Biochemist: The target is the large polyvalent protein-associated domain-containing protein from Lachnospiraceae.

Target sequence: METTVFLEALEKIMSERYSSRLYHIGGYQEAAVCIQSSSNGWIVYNGERGNRYNEVKCDTILKACLEFIRKMTHRVEDISAMEKELLLLVTKVA

Starting minibinder: MKKKKKLKKIKKFIAKILDFLEDLAEKTGDPIFYSIYFRFGDLLYWASQGENVEKELFELIPRLKEALEEYEKSRGRGGKKKKKKQ

In silico complex, binder last:
Amino acid sequence: METTVFLEALEKIMSERYSSRLYHIGGYQEAAVCIQSSSNGWIVYNGERGNRYNEVKCDTILKACLEFIRKMTHRVEDISAMEKELLLLVTKVA
Amino acid sequence: MKKKKKLKKIKKFIAKILDFLEDLAEKTGDPIFYSIYFRFGDLLYWASQGENVEKELFELIPRLKEALEEYEKSRGRGGKKKKKKQ
Repeated sequence: METTVFLEALEKIMSERYSSRLYHIGGYQEAAVCIQSSSNGWIVYNGERGNRYNEVKCDTILKACLEFIRKMTHRVEDISAMEKELLLLVTKVA
Repeated sequence: MKKKKKLKKIKKFIAKILDFLEDLAEKTGDPIFYSIYFRFGDLLYWASQGENVEKELFELIPRLKEALEEYEKSRGRGGKKKKKKQ
């Protein structure tokens, strides 16, 4: 599965629902939920004042995207909808 | 039993904070309140999975208090300046 396909799908999902100030794909952004590559896979965290809070390490891009979605909302129906859309988008391209 | 009752109280407390923060973030438009909302939301998720989130919760509550104080200062600063001119 292509990393680019996942990140593009995640960006589409997030940009439809949230201000770009609230999330960042590819590195640290202040006051945002962030996802980036690391030496051992992927990390997903909340960025604040230069620190990474609630960091989760994921060994696949799929797990990282799912974790990112779960960090953007506590509402189960929103999580379910975004997870479903992610899987549809990435399986359509693949 | 033992930690189960405490965990339920913690989850209930976080849920109330999330409701407050969602409303505050929407009314103010200030990204800091969304940021803190996300951090509390993550703690609720892990608590729901049975994790002990007390340390993170105790660190996050003072951060919320600080953000509220900073917000009130920014509003009061503008008001104080206008009041002084009168």

All structures and binding outcomes here are computed predictions, untested by experiment.

What happens when the binder takes L18V, D42E and R63M?

Structural biologist: A large predicted loss of affinity. Originally, L18 rests against target H74, while D42 and R63 form salt bridges with target K71 and E48, respectively. The mutant has no reliable binding pose, and no single mutation can be blamed.

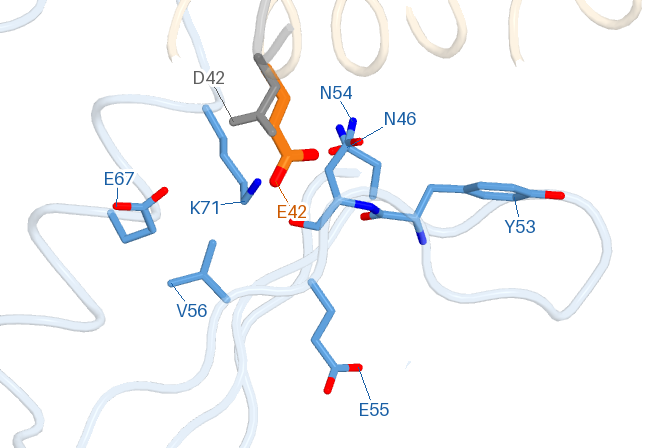
D42E is overlaid on the earlier pose near target N54, E67 and K71, with the old side chain gray, the new orange and target residues blue. Each close-up shows one of several predicted models, with close polar atoms joined by dashes; the discussion ignores those that don't recur across predictions.

Biochemist: What about F38N, R39M and K80L?

Structural biologist: They are expected to reduce affinity sharply. F38 lies against the target's hydrophobic L22, V33 and M72, and R39 pairs with target E48; K80, in a loop, has no lasting contact. Losing both ring and charge may explain why the mutant cannot be placed reliably.

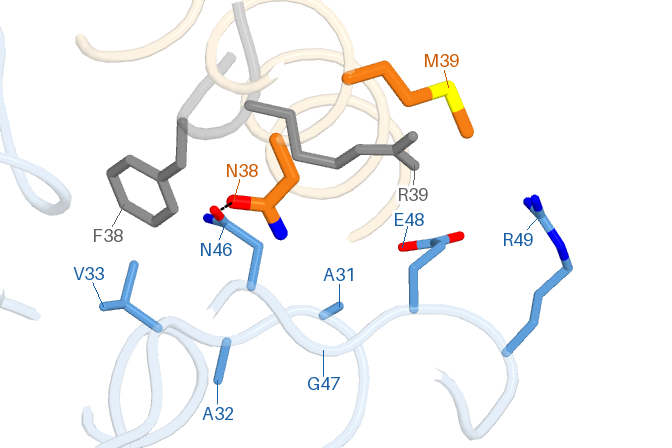
F38N and R39M are shown near target V33, N46 and E48.

Biochemist: And I32V, S35N and L60A?

Structural biologist: A large predicted gain makes this the current lead. On binder helix 2, S35 touched target A31. The longer N35 also reaches target A32 and hydrogen-bonds to N46 and the G47 backbone. V32 gives up packing against target E48, position 60 stays off the interface, and R39 gains a backbone hydrogen bond with target N54. The new amide plausibly helps, though its effect isn't isolated.

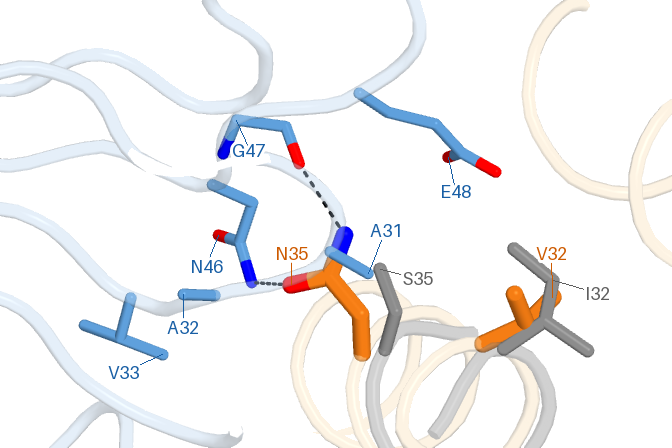
S35N and I32V appear beside target A31, N46, G47 and E48.

Biochemist: What does R39M do alone?

Structural biologist: It is expected to reduce affinity greatly. Methionine preserves the contacts with target N46, Y53 and N54 but cannot form the salt bridge to E48, suggesting that this lead depends on that charge pair.

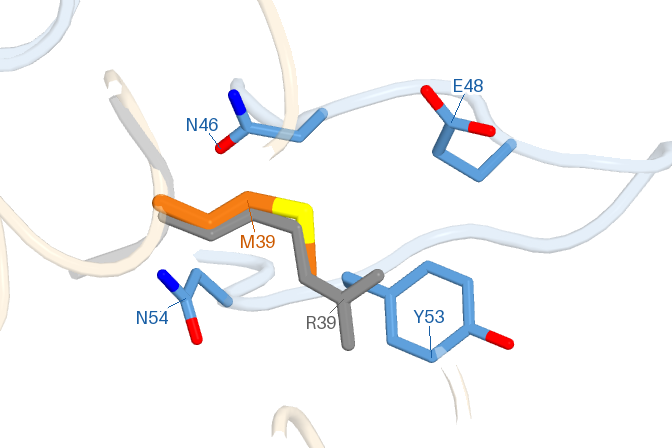
R39M is shown among target N46, E48, Y53 and N54.

Biochemist: How about F38N, D42T and E51K?

Structural biologist: These are expected to enhance affinity, and all carry forward. N38 keeps contact with target M72 but loses V33. T42 gives up the salt bridge to target K71 and the hydrogen bond to N54, yet removes a negative charge near target E67, possibly easing repulsion. K51 has no steady target partner, while binder W46 gains packing against target V56.

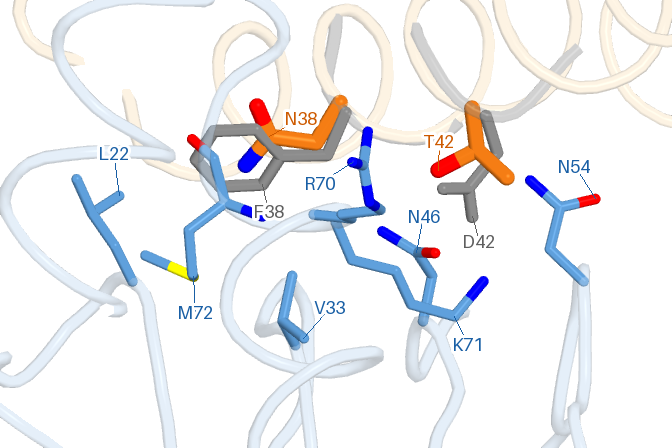
F38N and D42T appear with target V33, N54, K71 and M72.

Biochemist: What comes of Y45I?

Structural biologist: A steep predicted loss, with no dependable pose. Y45 lies against target R70, and a short, branched isoleucine probably cannot replace the broad surface a ring offers arginine.

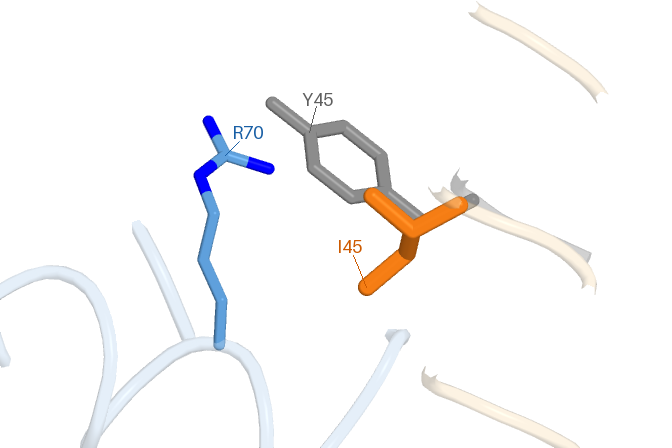
Y45I is overlaid on the earlier pose beside target R70.

Biochemist: And W46F?

Structural biologist: That is expected to reduce affinity severely. W46 covers target N54 and V56, whereas the mutant finds no convincing placement. Phenylalanine is still aromatic, so tryptophan's size or shape may be what counts.

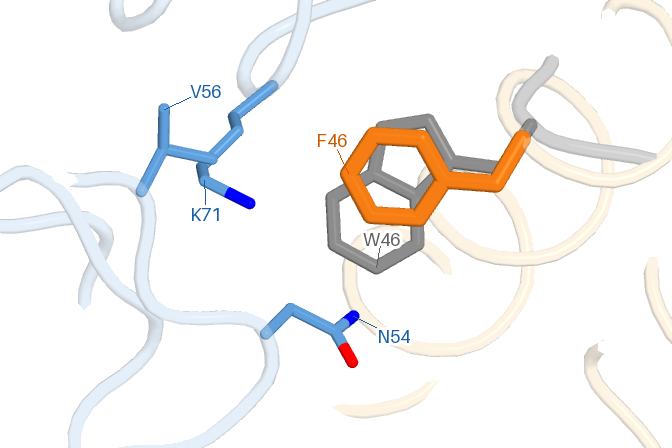
W46F is overlaid near target N54, V56 and K71.

Biochemist: What about G41N?

Structural biologist: The predicted loss is large, and the pose becomes uncertain. G41 just grazes target H74, so helix 2 may pass too close to leave room for asparagine.

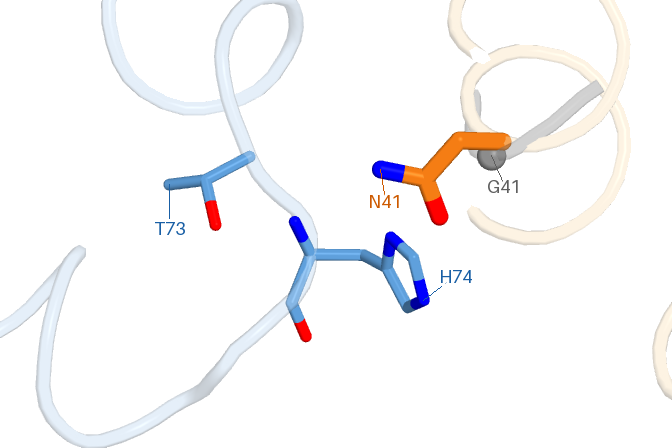
G41N is overlaid beside target T73 and H74.

Biochemist: How do R39L, Y45F and E66L fare?

Structural biologist: They are expected to reduce affinity substantially. In the current lead, R39 contacts target N46, E48, Y53 and N54, Y45 meets target R70, and E66 forms a salt bridge with target R49. The mutant sheds the charges and the hydroxyl and has no clear pose, leaving each mutation's share unknown.

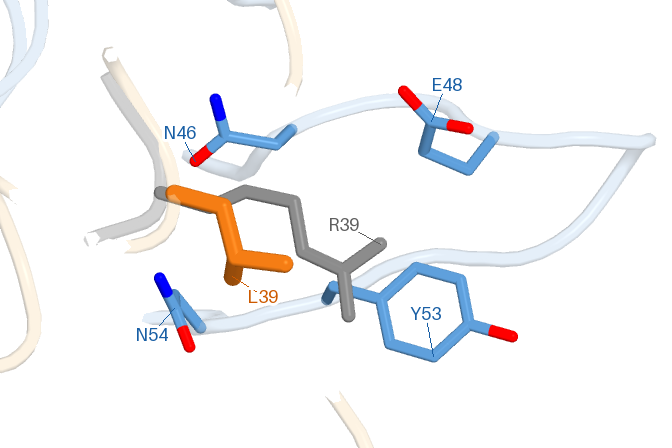
R39L is overlaid among target N46, E48, Y53 and N54.

Biochemist: And Y37F, N38L and R39E?

Structural biologist: A heavy predicted loss, without a trustworthy pose. Y37 and N38 ordinarily touch target H74 and M72, respectively. Glutamate at 39 could repel target E48, although the other mutations may contribute.

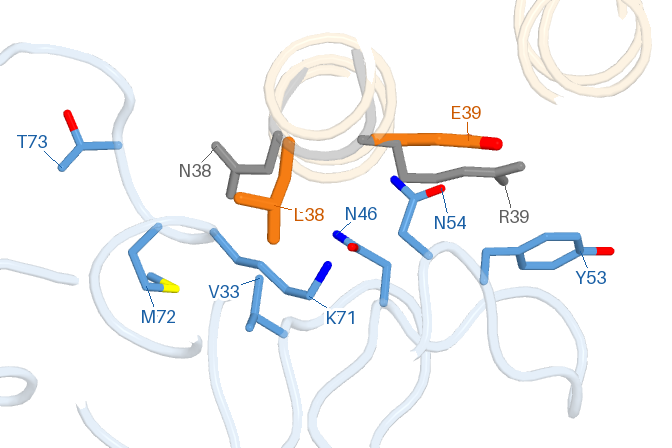
N38L and R39E are overlaid near target N46, Y53 and M72.

Biochemist: What follows from E22K, L43T and E66K?

Structural biologist: They bring a large predicted loss and an unresolved pose. In the current lead, E22 has no stable target contact and L43 only brushes target N54. My suspect is E66K, which replaces a salt bridge to target R49 with like charges.

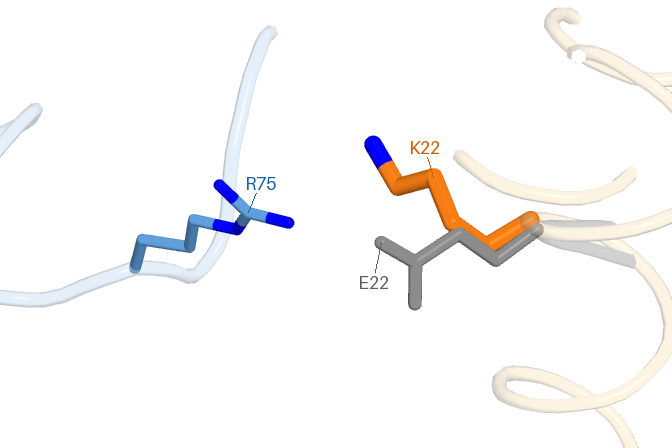
E22K is overlaid near target R75.

Biochemist: What does R39M do in the current lead?

Structural biologist: Here it is expected to enhance affinity, and it is kept. Methionine retains packing against target N46 and Y53 and the backbone hydrogen bond with N54. Binder Y45 gains contact with target I79, and binder R63 with target Y53. In this background R39 touched target E48 without a salt bridge, so its charge was probably more dispensable than before.

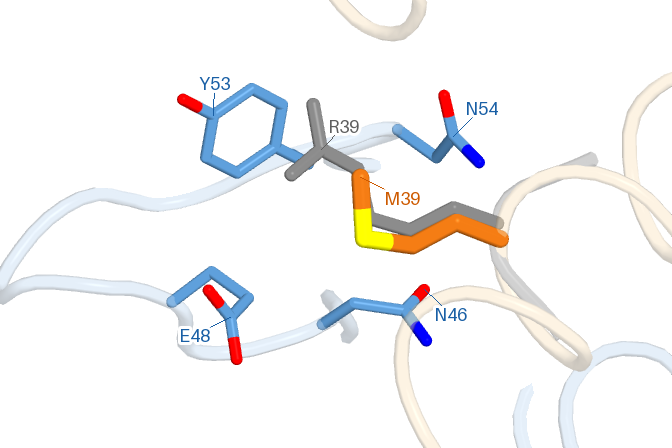
R39M appears beside target N46, E48, Y53 and N54.

Biochemist: How about N35M?

Structural biologist: A major predicted loss, leaving no credible pose. Methionine cannot reproduce the amide's hydrogen bonds to target N46 and the G47 backbone, which supports a role for N35 as a polar anchor.

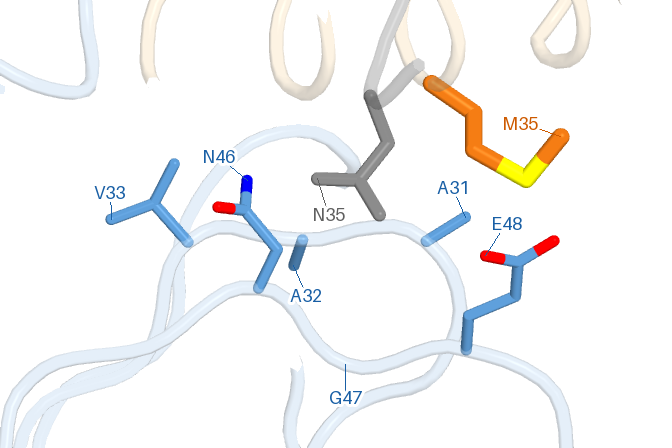
N35M is shown with target A31, A32, N46 and G47.

Biochemist: And E59K?

Structural biologist: A predicted gain, so it joins the current lead. On binder helix 3, both glutamate and lysine lean against target Y53; the contacts don't explain the difference.

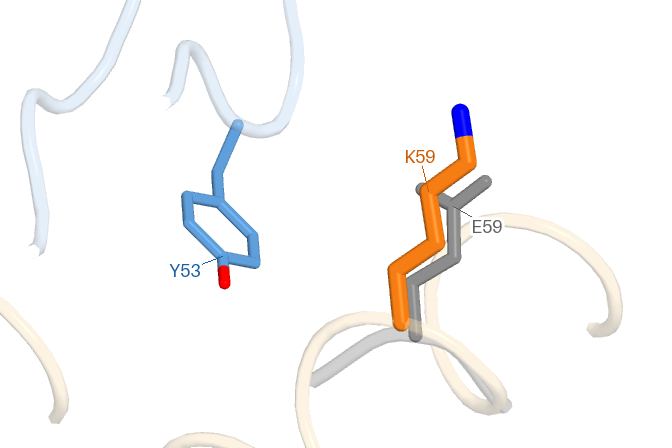
E59K is shown beside target Y53.

Biochemist: What about I36Y, T42S and K59Q?

Structural biologist: Together they are expected to reduce affinity strongly. Y36 gains a hydrogen bond to target E48, and S42 to the target's R70 backbone, but Q59 only skims target Y53. Despite other new contacts, binder L18 leaves target H74, and N35 and M39 lose hydrogen bonds with target E48 and N54, respectively. The new interactions may come at the expense of better ones.

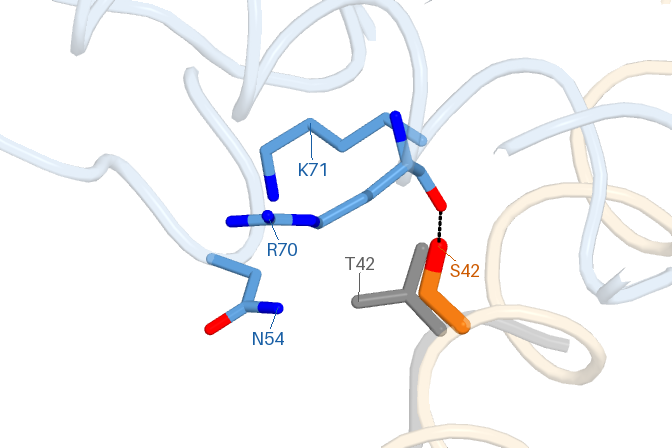
T42S appears with target N54, R70 and K71.

Biochemist: And G41I, T42E and R63D?

Structural biologist: A large predicted loss, with no settled pose. Isoleucine may crowd target H74, glutamate restores negative charge near target E67, and aspartate removes R63's salt bridge to target E48. Any of these could contribute.

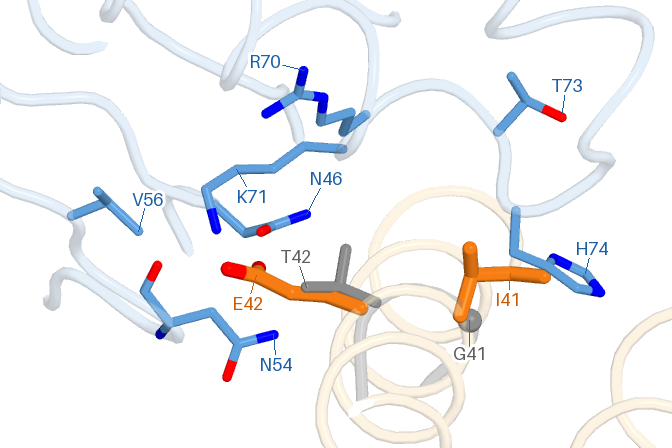
T42E and G41I are overlaid near target N54, K71 and H74.

Biochemist: Which design is best overall?

Structural biologist: The one carrying I32V, S35N, F38N, R39M, D42T, E51K, E59K and L60A, a large predicted gain over the start.

Its sequence: MKKKKKLKKIKKFIAKILDFLEDLAEKTGDPVFYNIYNMFGTLLYWASQGKNVEKELFKAIPRLKEALEEYEKSRGRGGKKKKKKQ

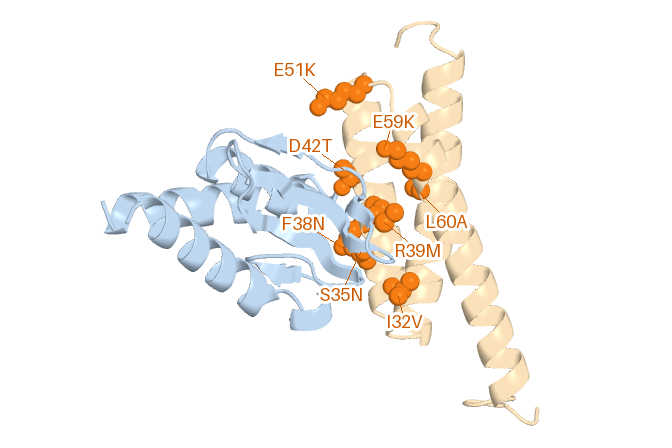
The whole final complex shows the target pale blue, the binder pale orange and side chains that differ from the start as orange spheres.

Biochemist: What does this target want from a binder?

Structural biologist: The predictions favor an interface built on binder helix 2: asparagine at 35 to hydrogen-bond with target N46, G47 and E48, glycine at 41 beside target H74, tyrosine at 45 against target R70 and I79, and tryptophan at 46 over target N54 and V56. Neutral, polar N38 and T42 are favored in combination. Methionine suits 39 where arginine makes no salt bridge there.

On helix 3, they favor lysine at 59 against target Y53, with R63 and E66 complementing target E48 and R49, though the evidence for those pairs comes from combined mutations.

They argue against shrinking the aromatics at 45 and 46, adding bulk at 41, removing the amide at 35 or reversing paired charges. Background matters too: F38N and R39M belong both to an early, large predicted loss and to the best design.